A surface that mixes exposed aromatic rings with charged side chains asks two things of a binder: it must cover the nonpolar patches while leaving nearby charges either paired or in water. The putative ABC transporter ATP-binding protein YxlF, from Bacillota, presents such a site, here to a nanobody. All structures and changes in binding below are computational predictions, not measurements.

Target sequence: MKLEIKNLSKKFGKKEVLKNIDYTFDQGVVYALLGRNGAGKTTLFSLISEQIKKDSGNIFLLDENEKKELDFRDVFFMVAEPDLPKFLTGREFIKFFVEANKEIIKDFKSVEEYFSLVDFDMEDADRLIQDYSTGMKNKLQMLMFLILRPKVILMDEPLTSLDVVVQLEMKKIIRDIHKDHIIIFSTHILQLAKDICDDIVLIHDKNLQKVDKKVSEDKDFEDKIIKLLTSKNIENIEINLDDENLGDKDE

Starting nanobody: QLQLVETGGGLVKPGGSLRLSCVVSGFDFSDFTLAWVRQAPGKELEWVSTINQRKGSTYYEDSVRGRFTISTDNAKNTLYLQMSSLKPEDTAVYYCARARAPERRPFFYFGPWGQGTQVTVSS

Backbone model:
């Protein structure tokens, strides 16, 4: 199964944010969408999830011998600052969420069993969502996609500002499910991209660029990525492992 | 950013009427499938009504069918719920939300939720 983006463009007023995006994401590969803040990461995810309208182009889901336009029901978008119902408890919200989606859920669990999937204490689940930490809100969103099991999972800055224990728990969940989904998470933090992803995709200058996996293991990786992100002519930029890199400057 | 703000709640006697409004801001209103959802005191959250703007269809939970009417005004980016023949059982906080299952029950994956608007039906 593949997510295919063809000639996708988006502008807001006169500001062009994405221009003629062509890219294909494969099932079973965890992608890091790496870029500076304001490069269009959230805009791209909002277009794929139909939170906003594209100006041009198409987004397709390719499944074996079938090609169809991507439907909003195929996608879960885990947002950085979720607008969850803050006057409900997590238990109340998940109960409603399961009931609302019961026609597509294949393996029903109790509410307690669901919260255990993300190591979420029921005492905390019985507190108001308005009192949840960022990590608790992220766990709640992860629980939602574990329940729905959508074809495409998009995560906007999912690990930023989380403590190490929560990061490790979320990494484990992502690795446990990755073979069944198309998974793309965004980050502006290179270390998170290196730690979790199978492939890195740069978003810069209104477009997407693949980064070779072998380059992500190079000790000069950060310097090479910085050079790519600051380049004005990024079309077909490739990182070659045989390049003579500048040595460690701290020596 | 997409935002939803509910208004129009209040105190009303049984048999009375209210019109709830939900103003949507941020992006193009006309492509949304939108829903009303409510929570009565001490009860679980309950789906009330959905409007699928792409198909031009409306859907209602059985207990409100014939008494409530969902509609939109695209010029004002506003979703409405016209409630009539109100009963004490309709007492709840009413929320508007973006829906993902337009034919029957909404699937709420996530989305903007307002603080809701309180409707109280009592004599």
């Amino acid at each position: 199964m593949k997510l295919e983006i063809k000639n996708l463009s988006k502008k807001f007023g006169k500001k062009e944010v994405l221009k003629n995006i062509d890219y294909t994401f494969d099932q079973g590969v965890v992608y890091a969408l790496l870029g500076r803040n304001g490069a269009g990461k959230t805009t791209l995810f909002s277009l794929i999830s139909e939170q906003i309208k594209k100006d041009s182009g198409n987004i397709f889901l390719l499944d074996e011998n079938e090609k169809k336009e991507l439907d909003f029901r195929d996608v879960f978008f885990m947002v950085a600052e979720p607008d969850l119902p803050k006057f409900l408890t997590g238990r109340e919200f998940i109960k409603f969420f399961v009931e609302a989606n019961k026609e597509i859920i294949k393996d029903f669990k109790s509410v307690e069993e669901y919260f255990s999937l993300v190591d979420f204490d029921m005492e905390d689940a019985d507190r108001l969502i308005q009192d949840y930490s960022t990590g608790m809100k992220n766990k709640l969103q992860m629980l939602m996609f574990l329940i729905l099991r959508p074809k495409v999972i998009l995560m906007d800055e999912p690990l930023t500002s989380l403590d190490v224990v929560v990061q490790l728990e979320m990494k484990k969940i992502i690795r446990d499910i990755h073979k069944d989904h198309i998974i793309i998470f965004s980050t502006h933090i290179l270390q998170l991209a290196k730690d979790i992803c199978d492939d890195i995709v740069l978003i810069h200058d209104k477009n997407l660029q693949k980064v070779d996996k072998k380059v992500s293991e190079d000790k000069d990786f950060e310097d090479k990525i910085i050079k790519l992100l600051t380049s004005k002519n990024i079309e077909n930029i490739e990182i070659n492992l045989d390049d003579e890199n500048l040595g460690d400057k701290d020596e | 950013q997409l935002q939803l703000v509910e208004t129009g709640g209040g105190l009303v006697k049984p048999g009375g009427s209210l019109r709830l409004s939900c103003v949507v801001s941020g992006f193009d209103f006309s492509d949304f499938t939108l829903a009303w959802v409510r929570q009565a005191p001490g009860k679980e959250l309950e789906w009330v009504s959905t409007i699928n703007q792409r198909k031009g269809s409306t859907y209602y939970e059985d207990s409100v069918r014939g008494r409530f009417t969902i509609s939109t005004d695209n010029a004002k980016n506003t979703l409405y719920l016209q409630m009539s023949s109100l009963k004490p059982e309709d007492t709840a906080v009413y929320y508007c939300a973006r829906a993902r299952a337009p034919e029957r029950r909404p699937f709420f994956y996530f989305g903007p939720w307002g603080q809701g608007t309180q409707v109280t039906v009592s004599s």

Numbering is sequential along each chain and follows no antibody scheme. Initially, the binder's V37, L45 and F108 lie against target F96, and its W113 against target L84 and P85. Each variant is made from the best design so far, the incumbent.

## Variant 1

Carrying E103→L in CDR3, the binder is predicted to be impaired in binding relative to the incumbent. The glutamate only grazes target R73, yet the variant has no reliable pose. Losing a negative charge near that arginine may be the cost.

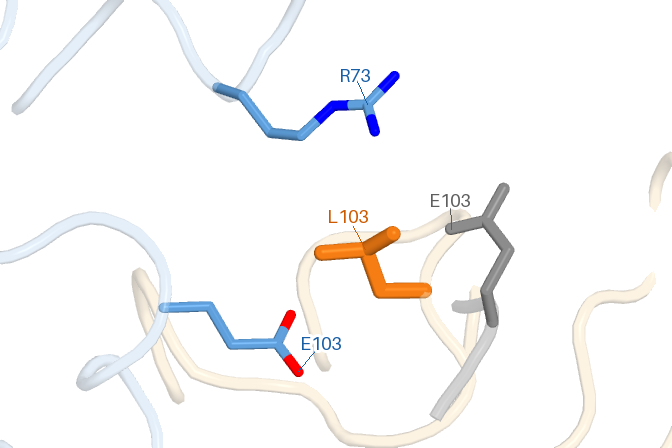
Binder E103→L overlaid on the earlier pose near target R73 and E103, with the old side chain gray, the new one orange and target residues blue. Dashes in these pictures mark polar contacts in a single prediction; the discussion ignores those that don't recur across predictions.

## Variant 2

Under R54→S, R104→F, F108→Y and Y109→I, interaction with the target is expected to be disfavoured. The set removes binder R104's salt bridge to target E103 and adds a hydroxyl to the ring lying on target F96. The resulting placement is uncertain, and no single cause can be assigned.

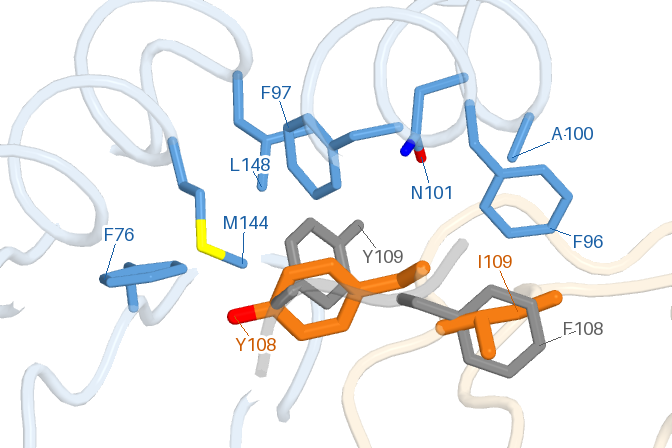
F108→Y and Y109→I among target F96, F97 and M144.

## Variant 3

The binder bearing G111→N is modelled to stick less well than the incumbent. This CDR3 glycine skims target D83, and the variant cannot be placed confidently. The loop may need glycine's small size or backbone freedom.

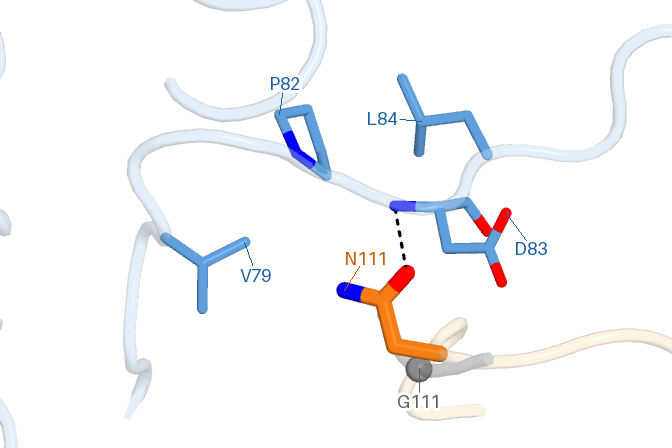
G111→N near target P82, D83 and L84.

## Variant 4

D31→Y, placed in CDR1 of the incumbent, seems favourable to predicted binding. A salt bridge with target K53 gives way to packing on the same lysine, whose long hydrocarbon stem plausibly suits an aromatic ring. Y31 is carried forward, and several CDR3 contacts differ in the new incumbent's model.

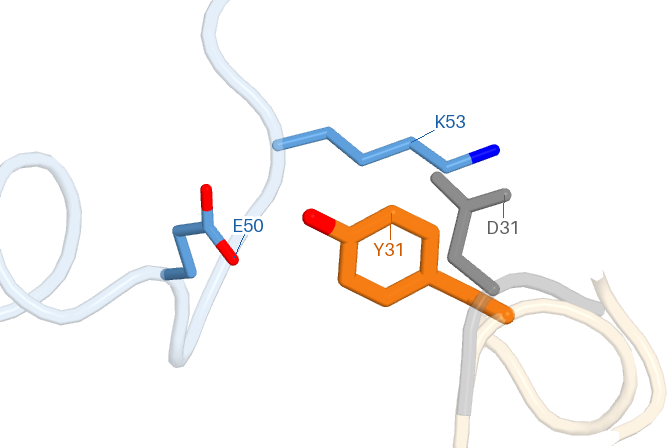
D31→Y beside target E50 and K53.

## Variant 5

R100→W with R105→N is predicted to make a looser binder than the incumbent. These CDR3 arginines form salt bridges with target E50 and E99, respectively. Neither replacement is charged, which may explain why no dependable pose emerges.

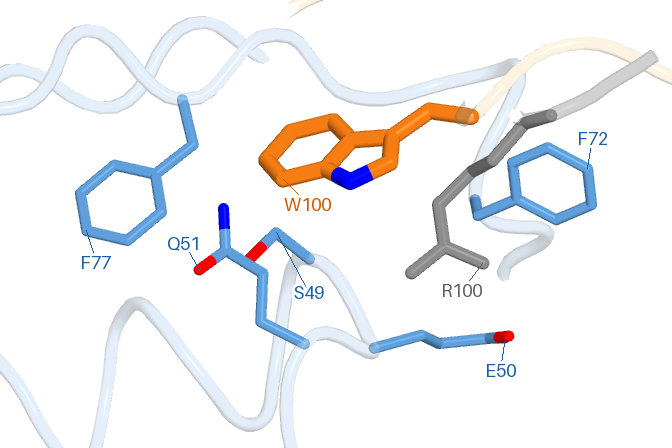
R100→W near target E50, Q51 and F72.

## Variant 6

The set D28→Y, R98→Q, F107→I and F108→V underperforms the incumbent in computed binding. Binder Y28 gains a hydrogen bond to target K10 and packs on target K10, I52 and K53, while binder Q98 preserves a hydrogen bond to target Q51. However, binder position 107 loses target I104, and position 108 loses target F72 and L148. Shrinking the two rings may outweigh the gains in CDR1.

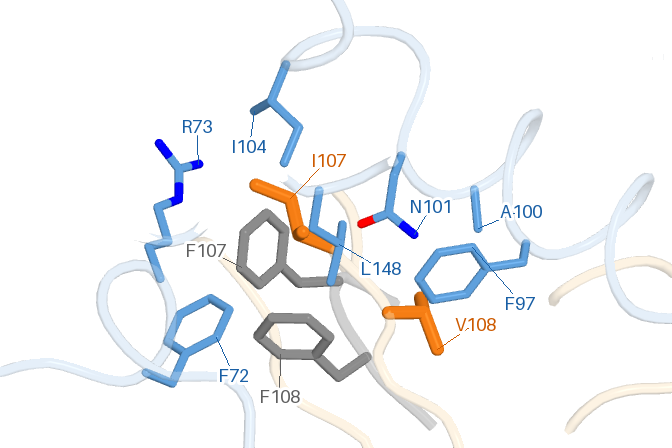
F107→I and F108→V among target F72, N101, I104 and L148.

## Variant 7

Carrying F108→R and P112→E, the binder is severely impaired in predicted binding. One charge replaces a ring nestled against target F72 and L148, and a negative one arrives near target D83. Charge burial and repulsion are both plausible, but the pose is too uncertain to tell.

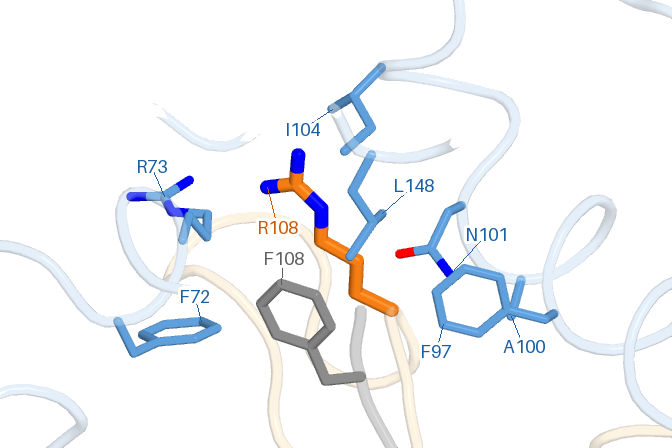
F108→R overlaid on the earlier pose near target F72, F97 and L148.

## Variant 8

Under R98→L, the modelled interaction is disfavoured. Leucine cannot reproduce the arginine side chain's hydrogen bond to target Q51, and the variant finds no convincing placement. This position at the base of CDR3 probably needs a polar group.

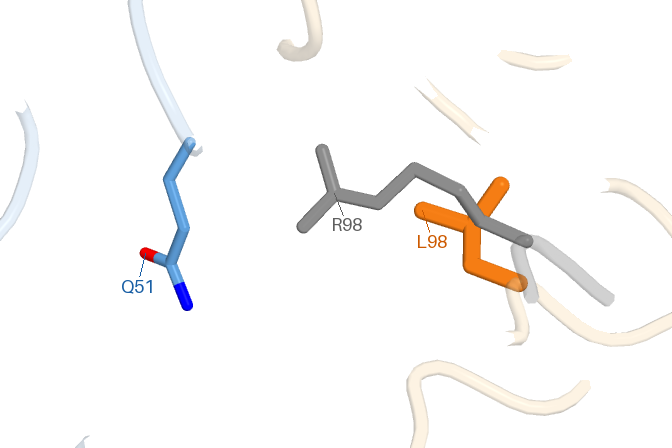
R98→L beside target Q51.

## Variant 9

The binder bearing R100→L and P112→Y is expected to hold the target less well than the incumbent. Binder L100 still rests on target F72 but forfeits the salt bridge to target E50. Binder Y112 reaches target V79, and binder W113 trades packing on target F87 for a backbone hydrogen bond with target D83. The new contacts apparently do not repay the losses.

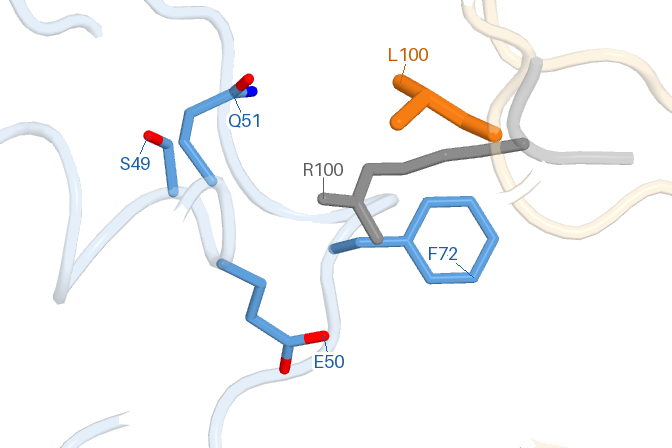
R100→L near target E50 and F72.

## Variant 10

F107→L with G111→K appears strongly unfavourable to computed binding. In the incumbent, F107 lies against target F72, R73 and I104. Leucine offers less surface, and lysine may strain the glycine position despite the opposite charge of nearby target D83. No trustworthy pose separates these possibilities.

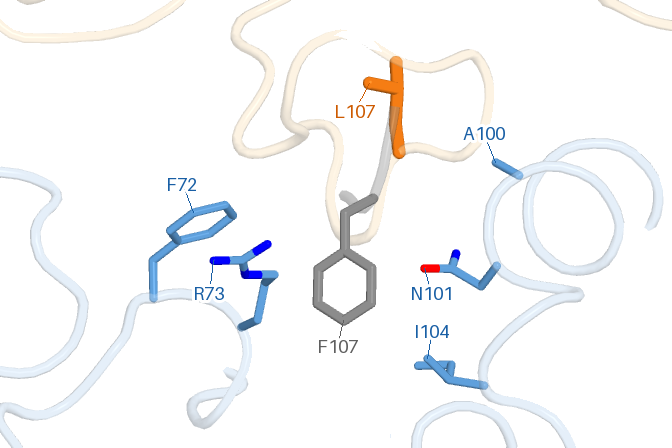
F107→L among target F72, R73 and I104.

## Variant 11

F32→R in CDR1 likely gives a looser binder, according to the prediction. The ring only brushes target E50 and Q51, and the arginine variant has no settled pose, although a glutamate is close. These slight contacts do not explain the result.

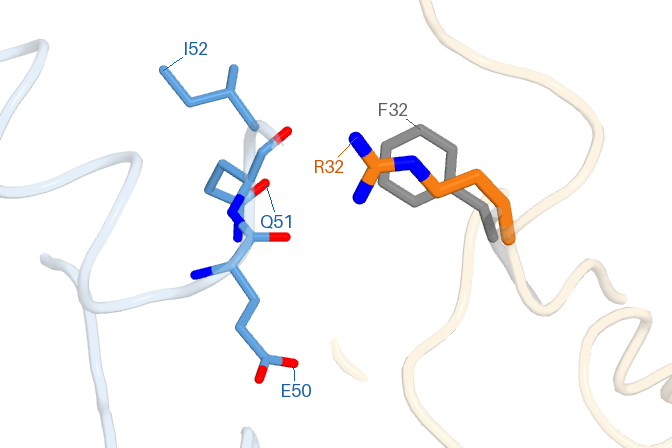
F32→R overlaid on the earlier pose near target E50, Q51 and I52.

## Variant 12

The pair R105→Y and G111→S falls short of the incumbent in predicted binding. Removing the arginine relieves a like-charge approach to target K102 but sacrifices the salt bridge to target E99. As with the earlier replacements of binder G111, the complex is poorly defined.

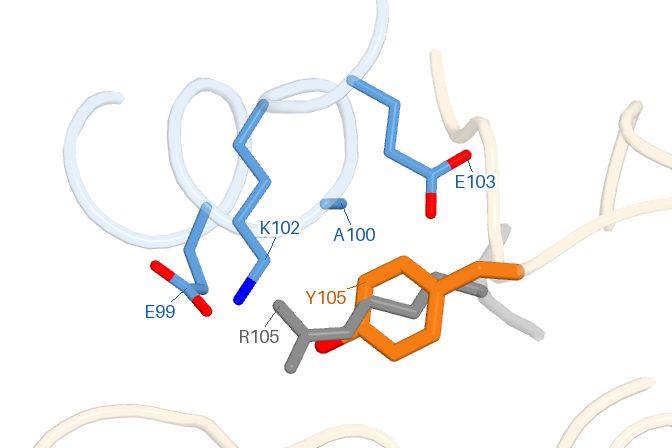
R105→Y near target E99 and K102.

## Variant 13

Carrying F32→M, R98→L, R100→K and F107→Y, the binder is computed to be greatly impaired in binding. The substitutions alter side chains facing target E50, Q51 and F72, and leave no reliable pose. R98→L is unfavourable alone, so it probably contributes, but the share of the others is unknown.

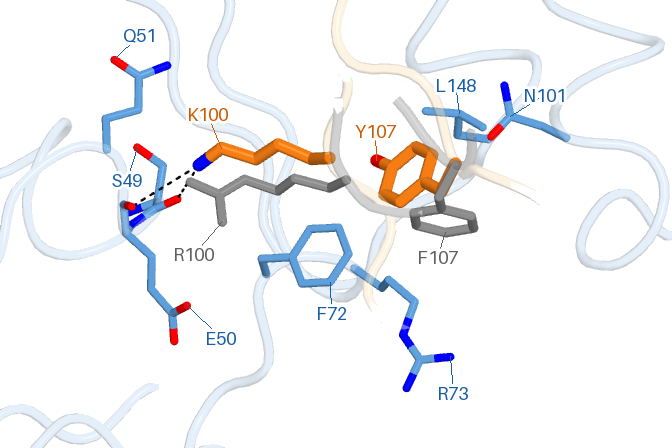
F107→Y and R100→K near target E50, F72 and R73.

## Variant 14

Under R54→Y and R100→T, interaction is predicted to be disfavoured. Binder R54, in CDR2, scarcely reaches target E50, whereas binder R100 pairs with that glutamate and leans on target F72. Threonine lacks both the charge and the reach, but with the placement uncertain, either substitution could be responsible.

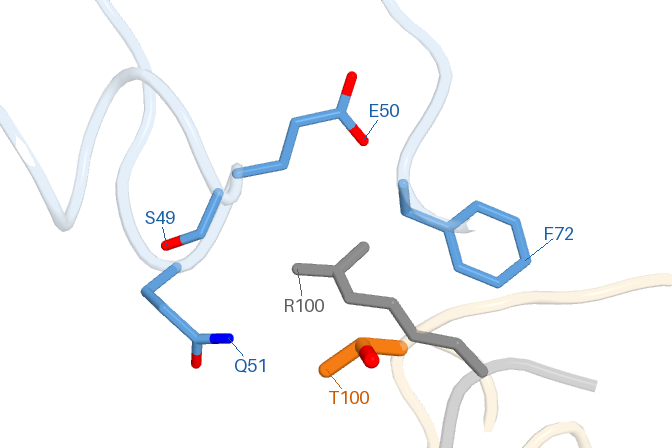
R100→T overlaid on the earlier pose near target E50 and F72.

## Variant 15

The binder bearing Y109→F and F110→Q is modelled to stick better than the incumbent. Binder F109 keeps its contact with target F96. Position 110, previously just grazing target D83, now hydrogen-bonds to the backbone of target F77, and binder F108 gains packing on target F76 and F97. An amide may suit this spot because it can satisfy a backbone polar group, which a phenyl ring cannot. Both substitutions are carried forward.

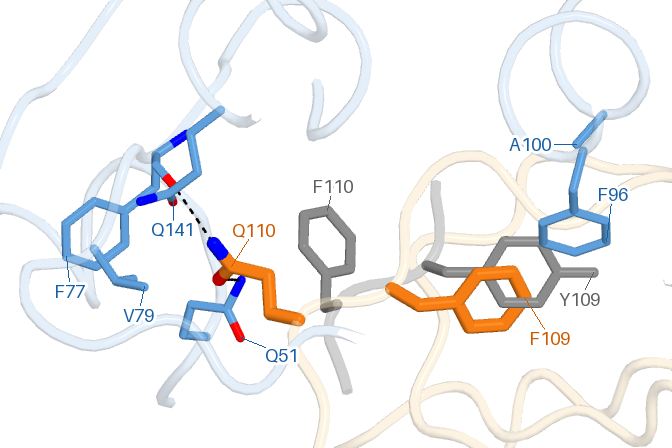
Y109→F and F110→Q among target F77, V79, F96 and Q141.

## Variant 16

R100→T with P106→L seems favourable to predicted binding. Threonine gives up the arginine's hydrogen bonds to the backbone of target S49 and F72. Leucine, however, packs against target R73 and N101, where proline hardly met the surface. Binder F109 adds contacts with target F93 and F97, while binder F108 moves from target F76 and F97 to Q51.

Broader packing may compensate for the lost bonds. R100→T also occurs in variant 14, so its accompanying substitution or the surrounding loop probably matters. The pair joins the incumbent.

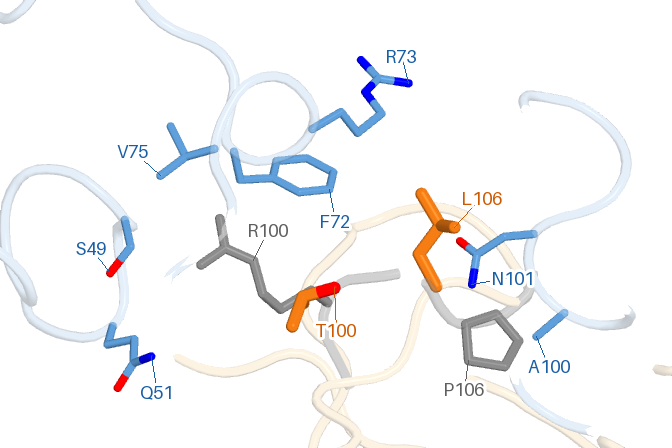
P106→L and R100→T near target F72, R73 and N101.

## Variant 17

R54→K, T100→H, A101→P and P102→G together are expected to make a tighter binder. Histidine packs against target F72, which threonine only skimmed, and binder E103 and L106 also close on that ring. Binder K54, P101 and G102 make no persistent target contact, though the latter two may reshape CDR3. All four are retained, and their separate effects are unresolved.

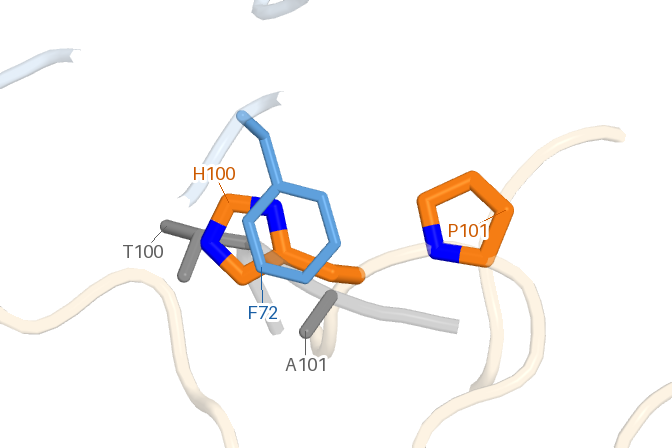
T100→H and A101→P beside target F72.

## The resulting design

Variant 17 is the best overall, with predicted binding far better than that of the start. It carries D31→Y, R54→K, R100→H, A101→P, P102→G, P106→L, Y109→F and F110→Q, and its interface is modelled with confidence.

Final sequence: QLQLVETGGGLVKPGGSLRLSCVVSGFDFSYFTLAWVRQAPGKELEWVSTINQKKGSTYYEDSVRGRFTISTDNAKNTLYLQMSSLKPEDTAVYYCARAHPGERRLFFFQGPWGQGTQVTVSS

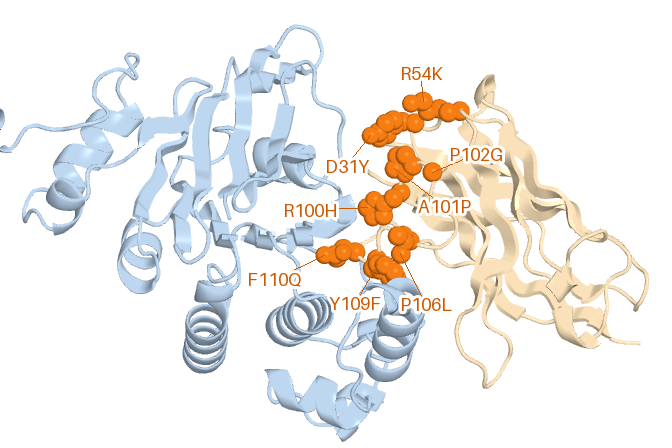
The whole final complex, with the target pale blue, the binder pale orange and side chains that differ from the start as orange spheres.

The predictions favour an aromatic CDR3 over the target's nonpolar helical surface. Binder F109 meets target F93, F96, F97, A100 and M144, and binder F107 also covers target F96. Target F72 is best served by side chains that can pack around it, here the binder's H100, E103 and L106. The framework extends the nonpolar contact, with binder L45, Y95 and W113 on target F87, while in CDR1 tyrosine is preferred to aspartate against target K53.

Polar groups are favoured where they have partners. Binder Q110 hydrogen-bonds to the backbone of target F77, and binder E44 and E103 pair with target K95 and R73, respectively.

The single substitutions argue against leucine at binder positions 98 and 103, arginine at 32 and asparagine at 111. More broadly, the predictions favour keeping the binder's G111 and the phenylalanines at 107 and 108: every variant that alters one of them fares worse, although the two rings are changed only alongside other residues.